# Reading a minibinder's interface with YbeY

The surface covered here belongs to the endoribonuclease YbeY from Nitrospirota. It comprises one side of a helix, the adjoining strands and a neighbouring stretch of loop and short helix. A 67-residue minibinder lies across it with two helices and a pair of strands. All structures and binding effects come from computation, not measurement, and may be mistaken.

Target sequence: MKKSAVIIRIKDNQRKQKLATARIKSKLRVLLTSLGLPEAELSILFIGDHAMRSLNRRYRGKDKATDVLSFPMREGAFSSVQPHILGDIVISIPTALNQAKKAASPLSREIDRLLVHGLLHLVGHDHEQSRRGAETMKKKERKLLKRLRQ

Starting binder: MDISELRFRVAGNEFTLEELIEIARDGLEDAREDGDSDSEFIFGKFYERFERQLKALQAAEAKEAAQ

Structure prediction before any mutation:
Amino acid sequence: MKKSAVIIRIKDNQRKQKLATARIKSKLRVLLTSLGLPEAELSILFIGDHAMRSLNRRYRGKDKATDVLSFPMREGAFSSVQPHILGDIVISIPTALNQAKKAASPLSREIDRLLVHGLLHLVGHDHEQSRRGAETMKKKERKLLKRLRQ
Amino acid sequence: MDISELRFRVAGNEFTLEELIEIARDGLEDAREDGDSDSEFIFGKFYERFERQLKALQAAEAKEAAQ
């Protein structure tokens, strides 16, 4: 059976930081392979706090910026029709930069963390309302971040 | 399959595809009226994305009905 390559679309609509887009794509390929999704389609959107605040207000009812939002397209019965389309991960670069500064960590490491977190939400590892589920997600996040350092 | 019964979870909130499209369309229209190009970018992307998804679902539904 012929194998399709992953499709990773990145759009950068912010001016706070120059991003290493090719490196980010390479990391996402590693993550998708590690999750057993070597034919997935994934979209990444990097934006500023203003656009993120507007997005968060309209979809979450929270009038403030946040670091990452995931828009999964792999839900319900439709996921069996187009199982390779994961959805979108939206990251506010100004918020990520502030969080990296507070953690005394490079922005690239914070972006890795947010991407792993957002990706796990896209594939259905959202256990916010369960303590056991939250611990399991944290373990998966640590494992995936370790893969990126190899 | 019934497209109107599909649910999409965004940060703890559930939506139908029509709701996702409506929110994106309204955000895009408001951004254009306000001259807010940053919000126009993101809502434009999502309006495009969700409309494309709807068309793909409708095509799959039509193909299923024809078999």

Each mutant is built on the baseline, the best design so far, and compared with it. Changes always refer to the binder.

## The target helix and its adjoining strands

Problem: What does S39N do near the start of the binder's second helix?

Solution: It is expected to enhance affinity and becomes the baseline. Serine and asparagine both hydrogen-bond to target S54. The longer amide may reach that partner more comfortably, though the contacts alone do not explain the gain.

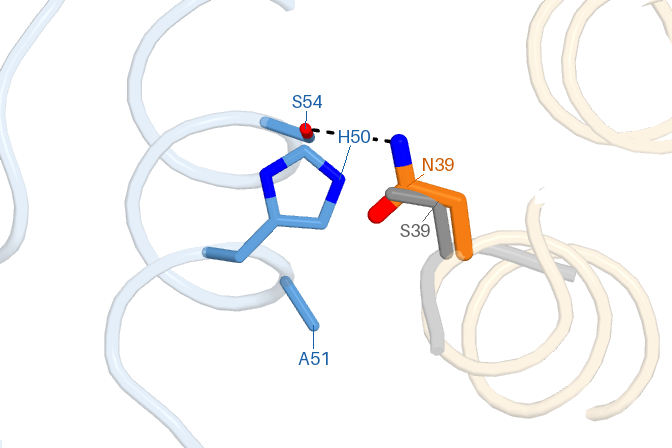
S39N beside target H50, A51 and S54, with the old side chain gray, the new one orange and target residues blue. Here and below, any dashes link polar atoms that lie close in one sampled model; a bond that most other predictions lack is treated as absent in the text.

Problem: How does M1F/F15Y/K45Y compare?

Solution: It ranks about level and is set aside. Residue 1 moves from target A77 to V81, and Y15 adds a hydrogen bond to the backbone of target Y59. Where lysine lay against target L45, Y45 also covers K11 and D88 and hydrogen-bonds to S43 and D88. Binder I42 and F46 lose touch with target L45, perhaps offsetting these additions.

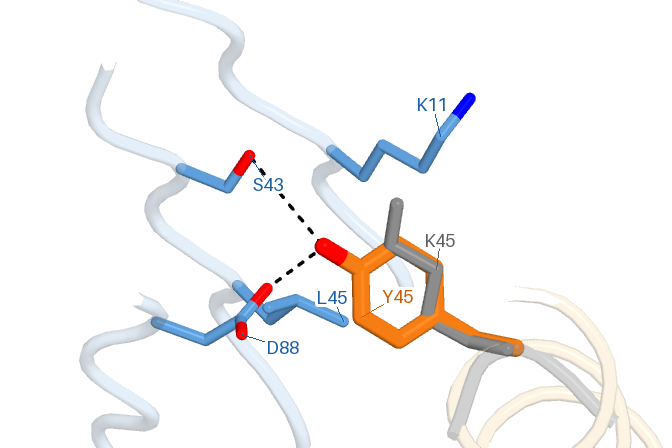
K45Y with target K11, S43, L45 and D88.

Problem: What follows from A24M in the first helix?

Solution: It is predicted to be severely damaging and is dropped. Methionine reaches target L55, Y59 and F71, but the backbone hydrogen bonds from binder residues 20 and 24 to Y59 disappear. Binder F46 also leaves target L55, and F50 leaves F71. Alanine's small size probably lets the helix sit close against the tyrosine.

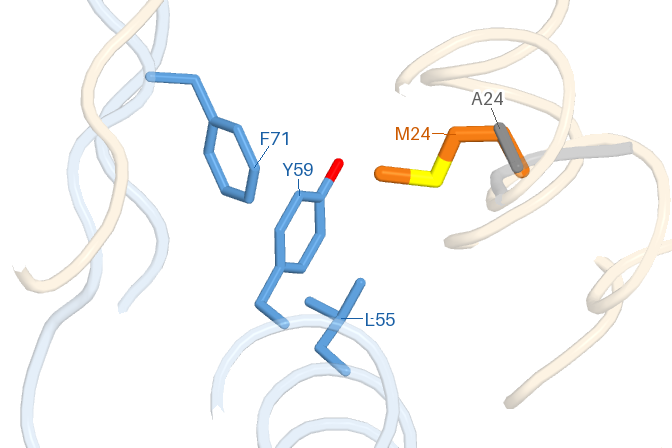
A24M with target L55, Y59 and F71.

Problem: Where does D26Y/I42M/A60W land?

Solution: It ranks lower, so the baseline stays. Residue 26 only grazes target R58 in either form, and W60 adds target F78 to alanine's contact with V81. M42 trades target I47 for A51, while binder F41 loses I47 and F46 loses target L45. Disturbed hydrophobic packing may be the cost, but no change is isolated.

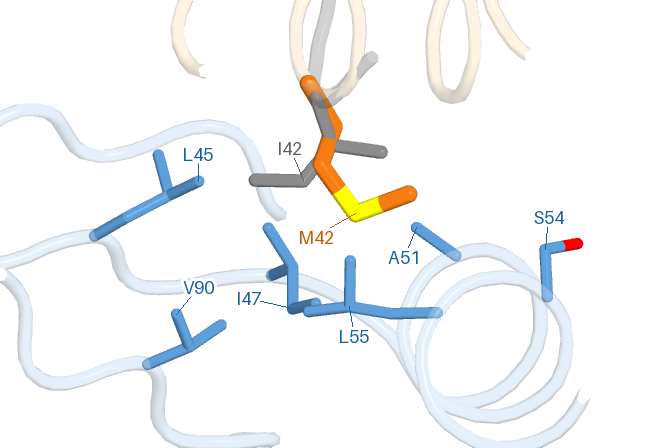
I42M with target L45, I47, A51, S54, L55 and V90.

## The margins of the interface

Problem: What is the effect of D38Y in the second helix?

Solution: It is predicted to be tolerated, without displacing the baseline. Aspartate skims target N13, H50 and A51, whereas tyrosine rests on N13. A ring against this polar edge apparently adds little.

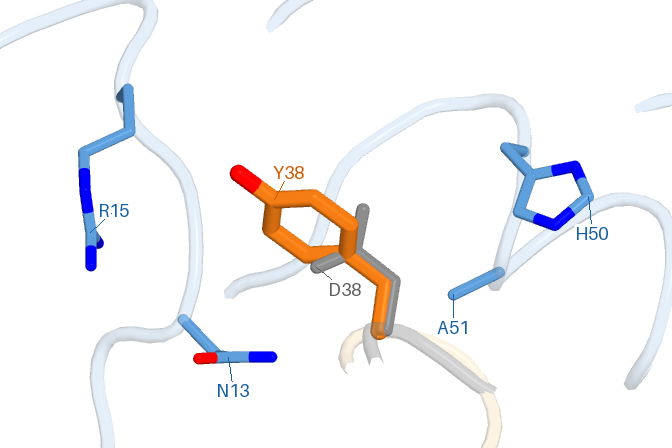
D38Y with target N13, R15, H50 and A51.

Problem: And R7T, in the binder's opening loop?

Solution: Expected affinity is about unchanged, and R7 stays. Both side chains hardly reach target E75, so there is probably no firm charge pairing to lose.

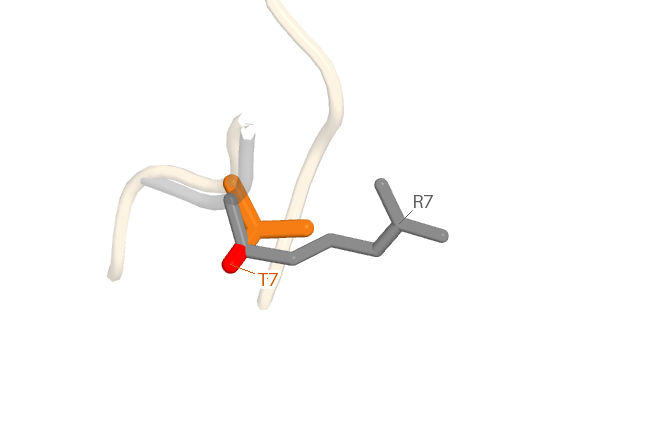
R7T, with no target residue near enough to be drawn.

Problem: What happens with K45L?

Solution: This mutant ranks alongside the baseline and is not kept. Leucine retains the contact with target L45 and adds K11, while binder F41 and I42 slip off target I47. The packing seems to be redistributed more than strengthened.

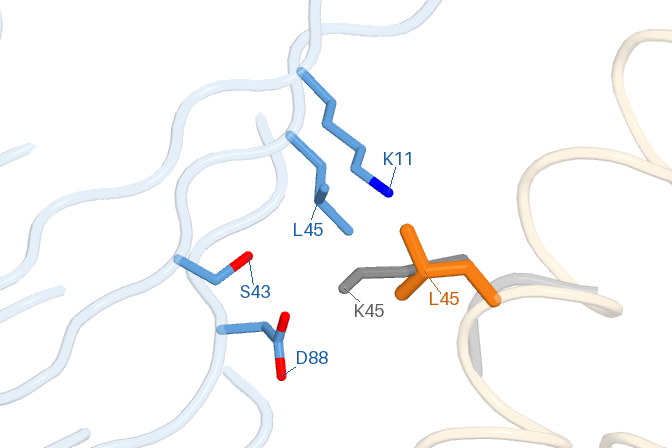
K45L with target K11, S43, L45 and D88.

## Around target R58 and Y59

Problem: How does F15V, in the binder's second strand, fare?

Solution: It is expected to reduce affinity and is discarded. Phenylalanine lies against target Y59, but valine makes no lasting target contact. Binder A60 also loses target V81. Since tyrosine at 15 keeps the Y59 contact in a tolerated mutant, an aromatic ring's reach probably matters here.

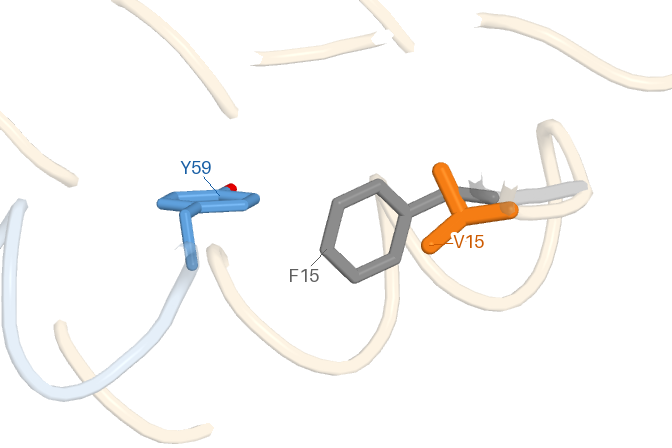
F15V with target Y59.

Problem: What comes of G12K/F41Y/F43L?

Solution: It ranks far lower and is left behind. Loop residue 12 stays clear of the target either way. Y41 keeps target N13 but loses K11 and I47, and L43 keeps R58 but loses S54 and L55. Thinner packing is a plausible cause, although replacing glycine could also strain the binder's turn.

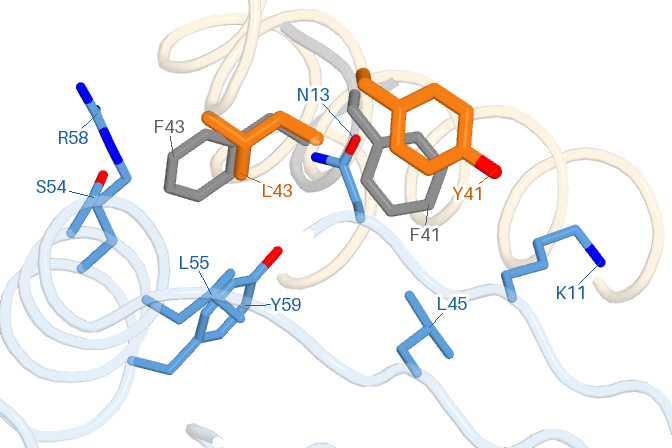
F43L and F41Y with target K11, N13, L45, S54, L55, R58 and Y59.

Problem: What about L20H/I23L/N39Q?

Solution: The combination is predicted to be highly damaging and is rejected. In the baseline, L20 and I23 lean on target Y59, I23 also meets R58, and N39 hydrogen-bonds to S54. The mutant has no reliably modelled binding position, so its contacts cannot be read or the loss assigned to one change.

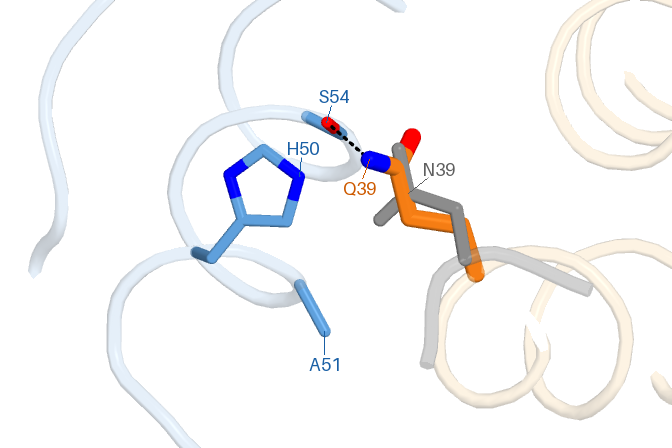
N39Q with target H50, A51 and S54.

Problem: How does A11G/I23V/K45Y turn out?

Solution: It is predicted to be advantageous, and all three changes join N39 in the new baseline. G11 gives up most of alanine's contact with target R60, while V23 still meets R58 and Y59. Y45 extends from target L45 onto K11 and D88, hydrogen-bonding to D88. A ring with a hydroxyl suits this partly greasy, partly charged patch. Yet K45Y brings no gain alongside M1F/F15Y, so it cannot claim sole credit.

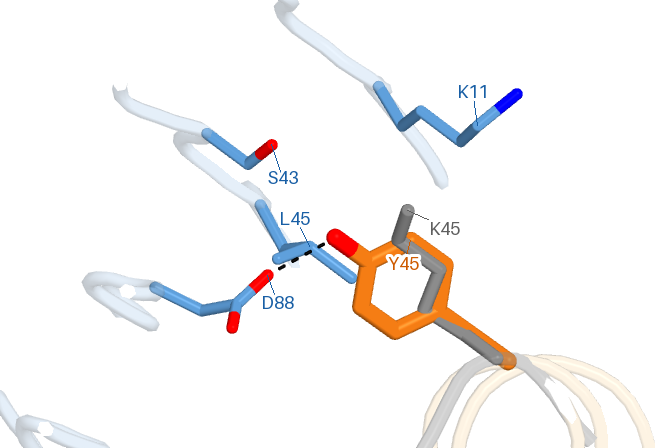
K45Y with target K11, S43, L45 and D88.

## Along the binder's helices

Problem: What does G27S/D34A/I42V do?

Solution: It ranks about the same and is not adopted. S27 hydrogen-bonds to target R58, which glycine scarcely reaches, and residue 34 has no stable target contact in either form. V42 keeps isoleucine's contact with target L55 and adds I47 and A51, so a smaller branched side chain appears to fit.

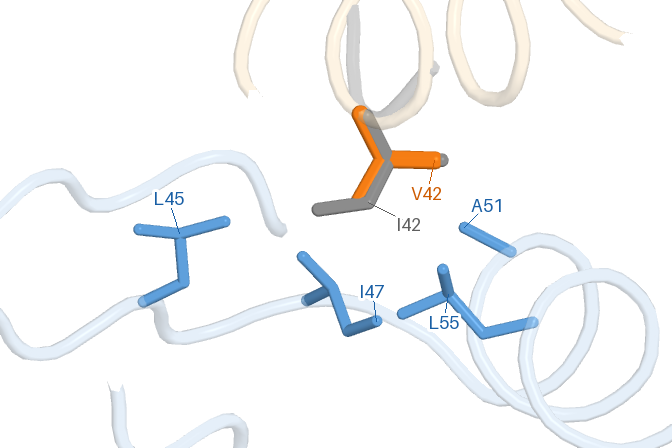
I42V with target L45, I47, A51 and L55.

Problem: How about M1F/Q53H/A56L?

Solution: These changes are predicted to be tolerated, and the baseline holds. Residue 1 again swaps target A77 for V81. H53 keeps glutamine's packing on target M73, hydrogen-bonds to its backbone and reaches Q82. Residue 56 merely brushes the target, at Q82 before and I85 after. Binder L57 and A60 lose target F78 and V81, possibly cancelling any benefit.

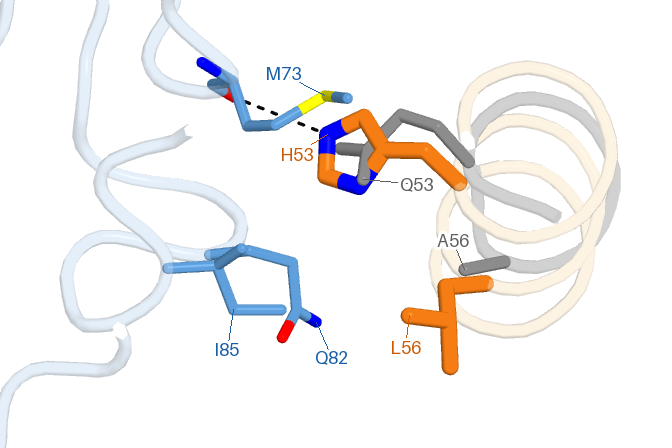
Q53H and A56L with target M73, Q82 and I85.

Problem: What is the result of S37P/I42V/A56L?

Solution: No clear shift in affinity is expected, and the mutant is set aside. V42 again adds target I47 and A51 to L55, and residue 56 still only grazes Q82. Residue 37 stays off the target and sits at the start of the second helix, where proline is often accommodated.

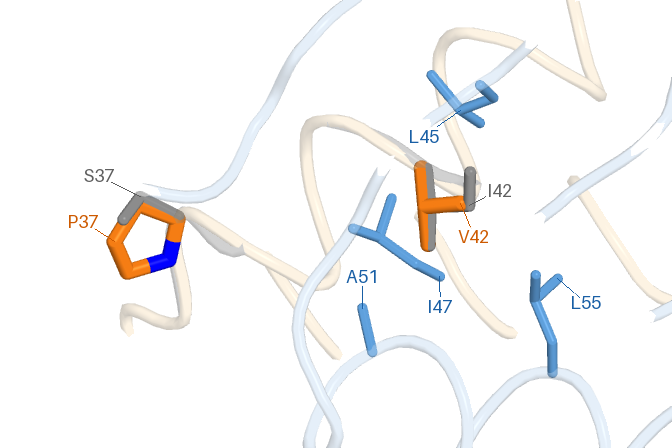
I42V and S37P with target L45, I47, A51 and L55.

Problem: Where does R9N/V23T/Q53H stand?

Solution: It ranks level, leaving the baseline in place. Strand residue 9 remains at the fringe of target S70 and P72. Threonine, shaped much like valine, preserves the packing on target R58 and Y59. H53 hydrogen-bonds to target Q82 and the M73 backbone, but bonds at an exposed edge may gain little over those with water.

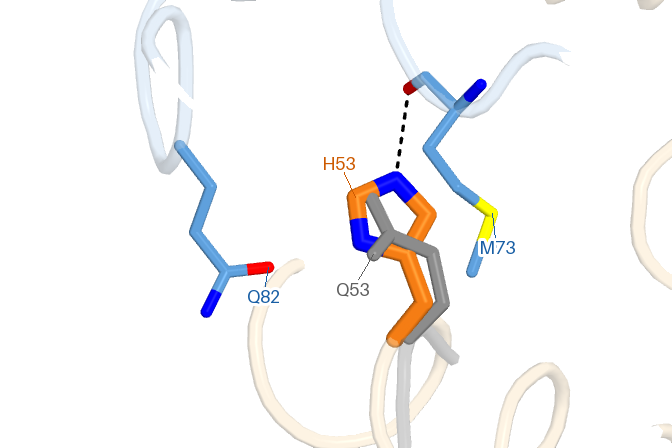
Q53H with target M73 and Q82.

Problem: What happens with D26A/G27L/N39Q?

Solution: It is expected to reduce affinity sharply and is dropped. A26 loses a faint contact with target R58, L27 presses against that arginine, and Q39 engages target H50 as well as S54. Meanwhile, binder D30 loses its salt bridge to R58, F43 leaves R58, and the A24 backbone loses its hydrogen bond to target Y59. Leucine may crowd the arginine, but N39Q is also suspect, since both mutants carrying it rank far lower.

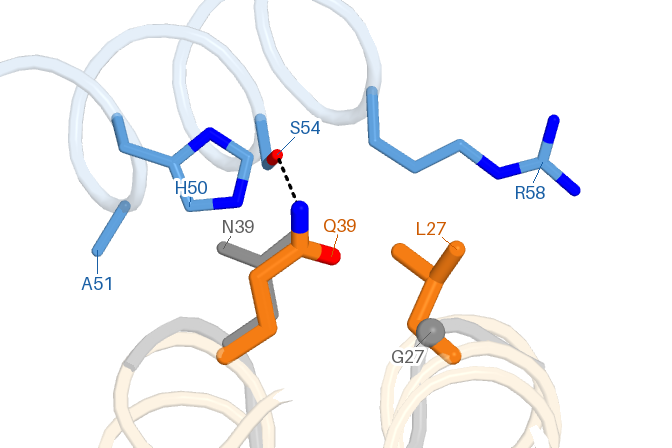
N39Q and G27L with target H50, A51, S54 and R58.

Problem: What does F46L/R49H/Q53M bring?

Solution: It is predicted to be tolerated and is not carried forward. L46 keeps target F71 but gives up L55, D88 and V90. H49 loses arginine's salt bridge to target D88, and binder Y45 lets go of D88 too. M53 adds target F78 to M73, which might compensate, but the contacts do not really explain so little effect.

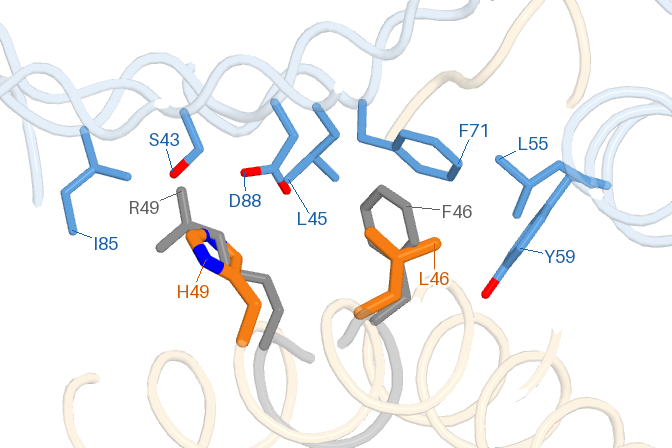
F46L and R49H with target S43, L45, L55, Y59, F71, I85 and D88.

## The whole interface

The best design carries A11G/I23V/S39N/K45Y. It ranks higher than the starting binder, and its interface is predicted with confidence.

Final binder: MDISELRFRVGGNEFTLEELIEVARDGLEDAREDGDSDNEFIFGYFYERFERQLKALQAAEAKEAAQ

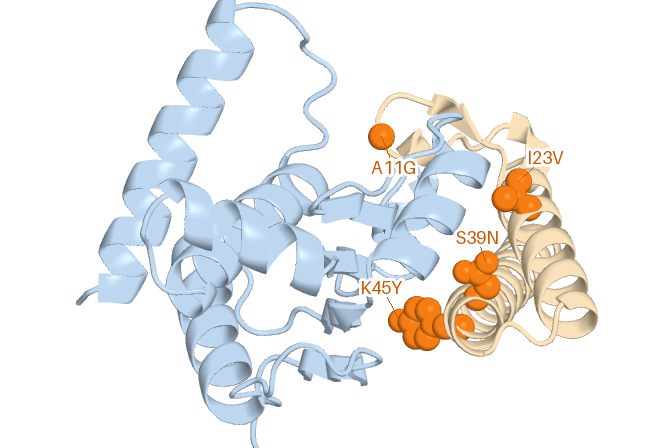
The final complex, with the target pale blue, the binder pale orange and side chains that differ from the start as orange spheres.

The predictions favor a close fit around target R58 and Y59: an aromatic ring at binder position 15, leucine at 20, a branched side chain such as valine at 23, alanine at 24 and D30 paired with R58. On the second helix, they favor asparagine at 39 facing target S54, with F41, F43 and isoleucine or valine at 42 covering the surface around target L45 and L55. Tyrosine at 45 fits beside target D88, although its individual benefit is unproven.

Positions 7 and 38 look permissive, and 46, 49 and 53 accept joint replacement despite their contacts. The clearest things to avoid are bulk at 24 and loss of the ring at 15. Leucine at 27, glutamine at 39 and paired changes at 41 and 43 also warrant caution, though they appear only in combinations. Preserving the fit around target R58 and Y59 seems to matter more than adding contacts at the edges.